# Substitutions in a minibinder against the Smad7 MH2 domain

The target is the MH2 domain of rat Smad7 (Mothers against decapentaplegic homolog 7).

Target sequence: WCVVAYWEEKTRVGRLYCVQEPSLDIFYDLPQGNGFCLGQLNSDNKSQLVQKVRSKIGCGIQLTREVDGVWVYNRSSYPIFIKSATLDNPDSRTLLVHKVFPGFSIKAFDYEKAYSLQRPNDHEFMQQPWTGFTVQISFVKGWGQCYTRQFISSCPCWLEVIFNSR

Starting binder: NDDDDDDDDPEIQRRKAKEVAAQMSISELQFQLGRAVKFLRRAIRLGNASKEHIEEVRRRIKIIQDELKRQQ

The two are predicted to dock like this:
């Protein structure tokens, strides 16, 4: 129901993780953890900042598929930052980066809302097929207007979660 | 957010979590509490978290519980 890509700045690290289970743990270090272990991925990144943030991922996050959408629980000890087309009011034309503190959950993807928002106009069929919605999640560091980093590709450790029509 | 010092301190993160909880409605807090408790129970049952992490998760749950009591 989704594919997870892990990035360090502009470099994709490891393979795409195809999620089939109802919930997925994404973590750096989780005792007996089952899921996408970022700590075992081979990173040649020499940046001290990237390595520092990698260690802060810790127990990471949990993605859970519900009947209404996909929820993210921040299990780590640091904030995560998330941008998704379904997190902002319909009145807003700008997608905001949302800070999720340790111990909180957020609905990263609302199935009904995302379907309505993605409804193409009549010109879409003349273009490449839609790949579905993408949710961006950064560990520890935010991006956008309120932050020094303007783009997620400047973040040390981040995820791209690619939702198909479901 | 470029500065690691504030983002590195779990006590600062707990303080900010209290501020966020204070802006939530009772139904939002009840929902967050339910998800956090379910997650804690799963972590204990599976044994996939350290004792220190479990205690931190309990502290985060207490933040939500305390705010619920304040609003009720």
């Amino acid at each position: 129901w989704c594919v997870v890509a892990y990035w360090e700045e502009k470099t994709r690290v490891g393979r795409l993780y195809c999620v089939q289970e109802p919930s997925l743990d994404i973590f750096y270090d989780l005792p007996q953890g089952n899921g996408f272990c970022l700590g075992q991925l081979n990173s040649d990144n020499k940046s001290q900042l990237v390595q520092k943030v990698r260690s802060k991922i810790g127990c990471g996050i949990q993605l859970t598929r519900e009947v209404d959408g996909v929820w993210v629980y921040n299990r780590s000890s640091y904030p995560i930052f998330i941008k998704s087309a379904t997190l902002d009011n319909p009145d807003s034309r700008t997608l905001l980066v949302h800070k999720v503190f340790p111990g909180f959950s957020i609905k990263a993807f609302d199935y009904e809302k995302a379907y309505s928002l993605q409804r193409p106009n009549d010109h879409e069929f003349m273009q490449q097929p839609w790949t579905g919605f993408t949710v961006q999640i950064s560990f520890v560091k935010g991006w956008g207007q309120c932050y020094t980093r303007q783009f997620i590709s400047s973040c040390p450790c981040w995820l791209e979660v690619i939702f198909n029509s479901r | 957010n470029d500065d690691d010092d504030d983002d590195d301190d779990p006590e600062i993160q707990r303080r900010k979590a209290k501020e966020v909880a204070a802006q939530m409605s009772i139904s939002e807090l009840q929902f967050q509490l339910g998800r956090a408790v379910k997650f804690l129970r799963r972590a204990i049952r599976l044994g996939n978290a350290s004792k220190e992490h479990i205690e931190e998760v309990r502290r985060r749950i207490k933040i939500i519980q305390d705010e619920l009591k304040r609003q009720q």

None of these binders has been made or assayed; structures and outcomes alike are computed.

## Step 1: Asp8 to Asn, Met24 to Val, His53 to Tyr

Binder Asp8 salt-bridges target Lys56, Met24 lies against target Phe104, and His53 against target Cys59 and Arg75. Predicted affinity hardly moves, so the starting binder remains the template, the best design so far. In a shifted pose, Asn8 hydrogen-bonds Lys56, Val24 loses contact, and Tyr53 adds a bond to Arg75's backbone. Gains and losses may cancel.

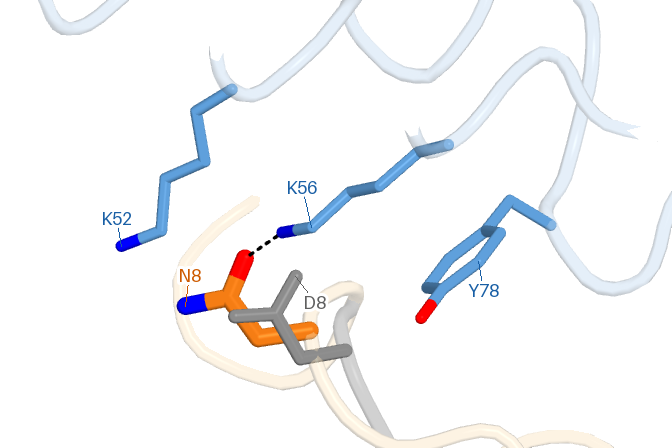
Asp8 to Asn, with the old side chain gray, the new one orange, and target Lys52, Lys56 and Tyr78 blue. Here and below, any dashes link polar atoms that lie close in one sampled model; the text follows the consensus of the predictions, so the two can differ.

## Step 2: Asp3 to Met, Arg35 to Leu, Phe39 to Asn

Asp3 grazes target Lys141. On helix 2, Arg35 salt-bridges target Glu66 and touches Trp71 and Ser105, while Phe39 covers target Gln62, Tyr73 and Arg75. Predicted affinity stays level. Leu35 keeps only Trp71 and Asn39 only Tyr73, but the pose shifts and binder Asp4 pairs with target Arg149, perhaps compensating.

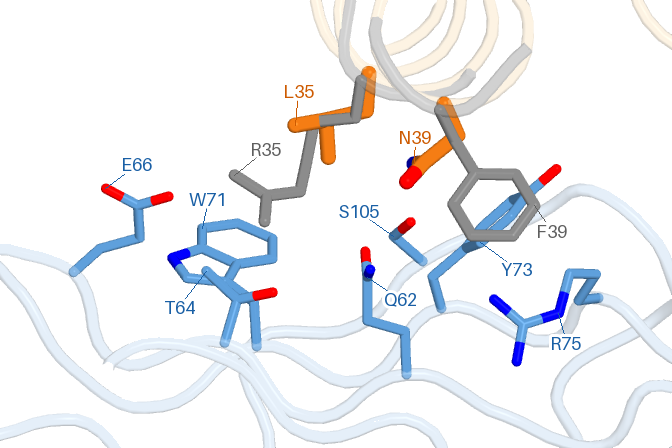
Arg35 to Leu and Phe39 to Asn, with target Glu66, Trp71 and Tyr73.

## Step 3: Asn1 to His, Phe31 to Tyr, Arg35 to Val

Asn1's backbone hydrogen-bonds target Lys141, and Phe31 shares target Trp71 with Arg35. Predicted affinity decreases. The binder cannot be placed reliably, so contacts offer no explanation.

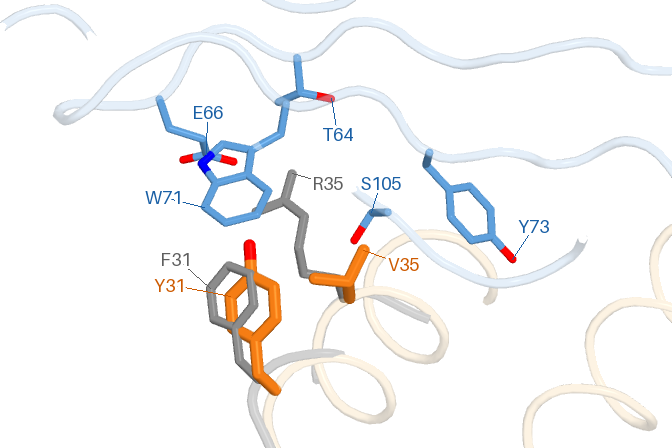
Arg35 to Val and Phe31 to Tyr, with target Glu66 and Trp71.

## Step 4: Lys16 to Arg, Phe31 to His, Arg60 to Tyr

Lys16 rests on target Phe101 and Phe31 on target Trp71. Arg60, on helix 3, hydrogen-bonds the target's Arg75–Ser77 loop and touches Pro102 and Gly103. Predicted affinity increases, making this the template. Arg16 and His31 keep their predecessors' partners, while Tyr60 settles against target Phe101, Pro102 and Phe104. A ring plausibly suits this nonpolar patch, though the three substitutions cannot be separated.

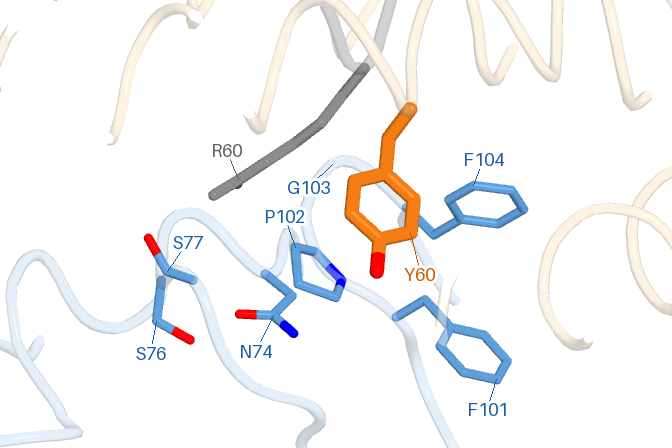
Arg60 to Tyr, with target Phe101, Pro102 and Phe104.

## Step 5: Gly47 to Lys, Lys51 to Pro, Val57 to Met

Gly47 brushes target Pro31, Lys51 has no lasting partner, and Val57 just reaches target Tyr73. Together the substitutions increase predicted affinity and are carried forward. Met57 now sits against Tyr73, and binder Asn48 hydrogen-bonds target Arg75. Methionine's reach may help, as might a loop reshaped by Lys47 and Pro51, which themselves make little or no contact.

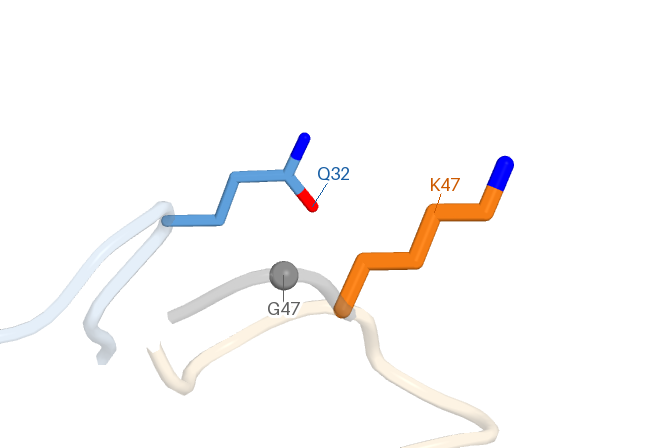
Gly47 to Lys, beside target Gln32.

## Step 6: Ala17 to Tyr, Arg35 to Ser, Ser50 to Met

Ala17 touches target Phe101, Arg35 holds target Glu66, and Ser50 skims target Pro31. There is no real change in predicted affinity. The binder adopts a different pose in which none of the new residues makes firm contact, so this says little about the original site.

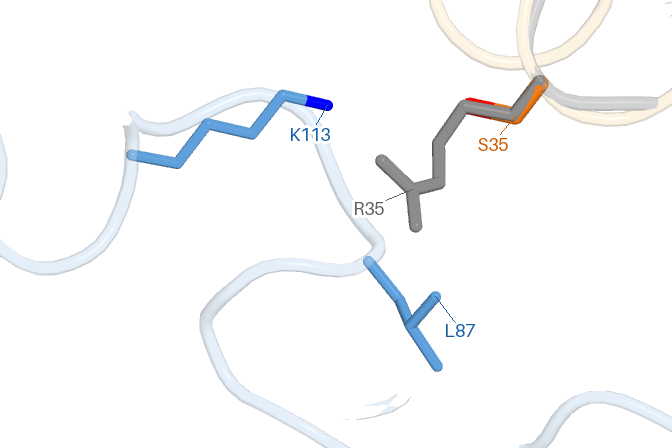
Arg35 to Ser, with target Leu87 and Lys113 and the old binder overlaid on the new pose.

## Step 7: His53 to Asn

His53 leans on target Cys59 and Arg75, bonding to the latter's backbone. Predicted affinity holds steady. Asn53 gives up the packing but hydrogen-bonds Arg75, suggesting the ring is dispensable.

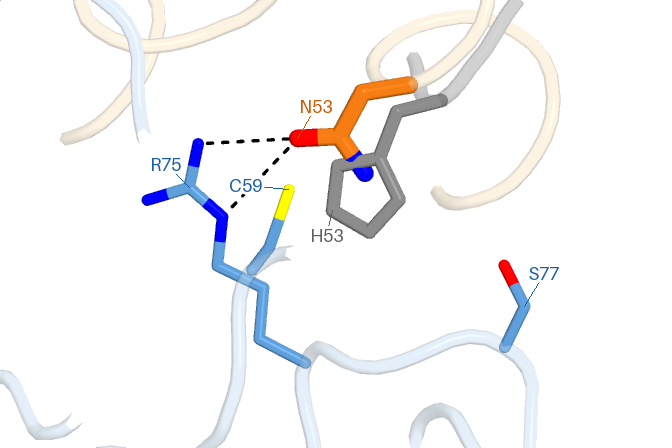
His53 to Asn, with target Cys59, Arg75 and Ser77.

## Step 8: Asp2 to Leu

In this template, Asp2 of the acidic tail has no persistent partner. Predicted affinity increases slightly, and the substitution is kept. Leu2 lies against target Cys146 and Tyr147, probably burying a little nonpolar surface.

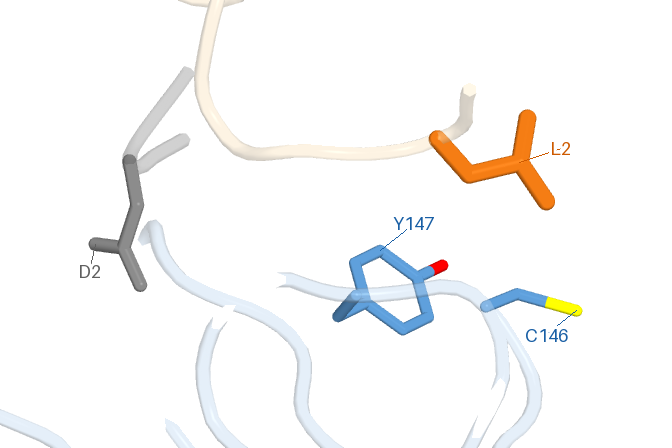
Asp2 to Leu, with target Cys146 and Tyr147 and the old binder overlaid on the new pose.

## Step 9: Arg35 to Leu

Arg35 pairs with target Glu66, lies along Trp71 and hydrogen-bonds Ser105. Replacing it decreases predicted affinity. Leu35 retains only Trp71, and binder Arg42 loses its salt bridge to target Asp25. The missing polar contacts are the likely cost; in steps 2 and 6, accompanying substitutions and altered poses may have masked it.

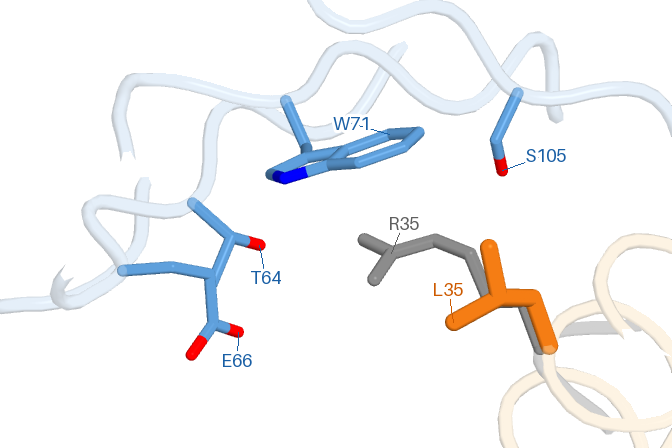
Arg35 to Leu, with target Glu66, Trp71 and Ser105.

## Step 10: Phe39 to Met

Phe39 covers target Gln62 and Tyr73. Predicted affinity is essentially unchanged. Met39 covers both and reaches target Arg75, so a flexible hydrophobe apparently serves as well.

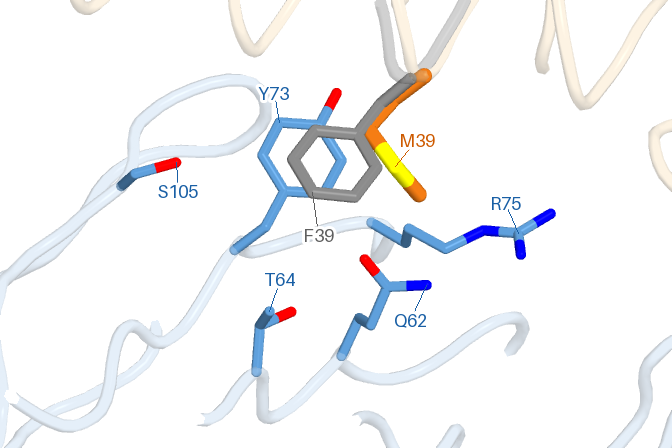
Phe39 to Met, with target Gln62, Tyr73 and Arg75.

## Step 11: Arg16 to Tyr, Gln32 to Leu, Lys47 to Trp

Arg16 touches target Phe101, and Lys47 grazes target Pro31. Binder Gln32 rests on target Phe104 and Ser105, hydrogen-bonding the serine's backbone. Predicted affinity decreases sharply. Tyr16 and Leu32 preserve the packing and Trp47 reaches target Leu30 and Arg75, but the pose shifts and both binder positions 32 and 35 lose their bonds to Ser105. Leucine's inability to bond there is one possible cause among the three substitutions.

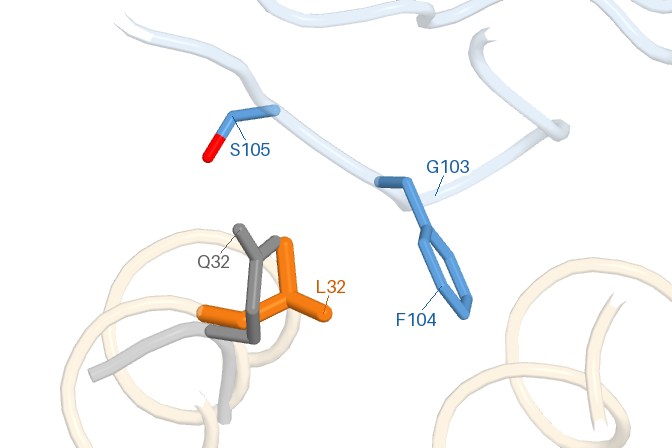
Gln32 to Leu, with target Gly103, Phe104 and Ser105.

## Step 12: Asn1 to Phe, Gln32 to His, Phe39 to Ile

Asn1 brushes target Cys146, binder Gln32 bonds to target Ser105, and Phe39 covers target Gln62 and Tyr73. The result is a decrease in predicted affinity. Phe1 finds no partner, while His32 and Ile39 preserve the old contacts. The cost may be indirect, since binder Arg35 loses its bond to Ser105 and binder Arg42 its bridge to target Asp25.

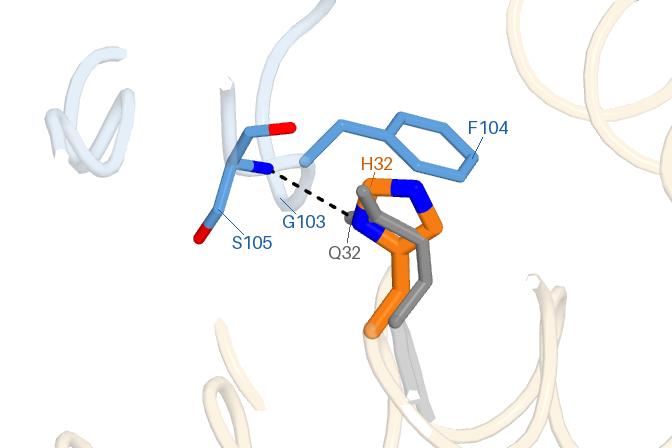
Gln32 to His, with target Gly103, Phe104 and Ser105.

## Step 13: Arg42 to Leu

Arg42 salt-bridges target Asp25 but sits near target Arg75. Predicted affinity remains about the same. Leu42 makes no steady contact, so removing an attraction and a repulsion together may balance out.

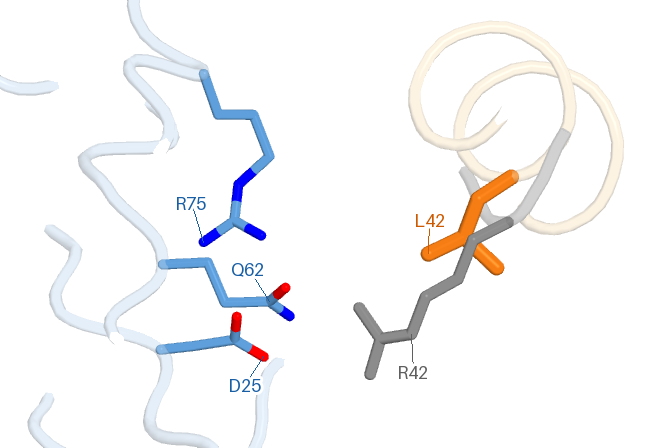
Arg42 to Leu, with target Asp25, Gln62 and Arg75.

## Step 14: Leu2 to Ser, Glu11 to Ala, His53 to Asp

Leu2 touches target Cys146 and Tyr147, Glu11 has no regular partner, and His53 meets target Cys59 and Arg75. Little happens to predicted affinity. Ala11 stays unengaged and Asp53 keeps only Cys59, while Ser2 hydrogen-bonds target Lys141 and Arg149, possibly offsetting the lost packing.

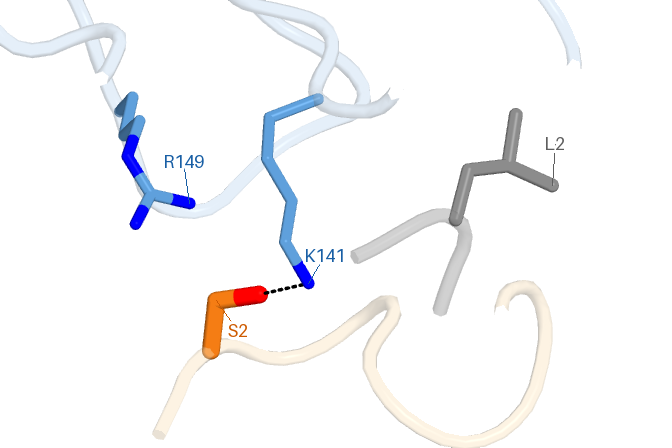
Leu2 to Ser, with target Lys141 and Arg149 and the old binder overlaid on the new pose.

## What this target wants from a binder

The best design is the template from step 8, which includes the substitutions of steps 4 and 5: NLDDDDDDDPEIQRRRAKEVAAQMSISELQHQLGRAVKFLRRAIRLKNASPEHIEEMRRYIKIIQDELKRQQ

Its predicted affinity is far above the starting binder's, with moderate confidence in the modelled interface.

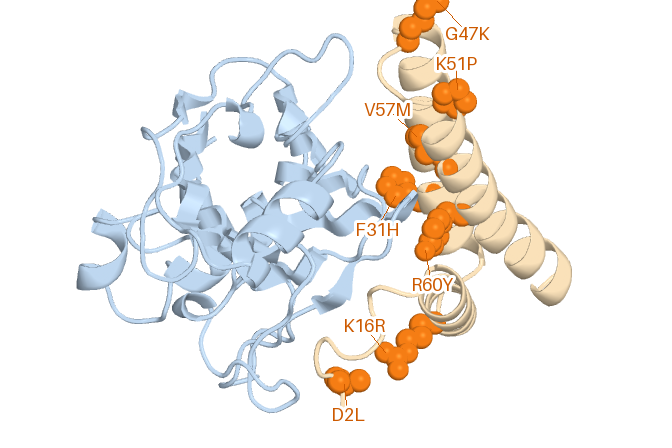
The final complex, with the target pale blue, the binder pale orange and the substituted side chains as orange spheres.

The predictions favor polar anchors on helix 2: arginine at 35 for target Glu66 and Ser105 and, less certainly, glutamine at 32 for the Ser105 backbone. Around them they favor packing, with a ring at 31 on target Trp71, phenylalanine or methionine at 39 on target Tyr73, and helix 1 against target Phe101. Binder Met57 and Tyr60 appear to suit target Tyr73 and Pro102 respectively, although each arrives with other substitutions. Leucine at 2 adds a little, while positions 42 and 53 tolerate change.

The predictions argue against trading the anchors for aliphatic side chains. The evidence is direct for leucine at 35 and only suggestive at 32, but in both places leucine keeps some packing and gives up the polar bonds.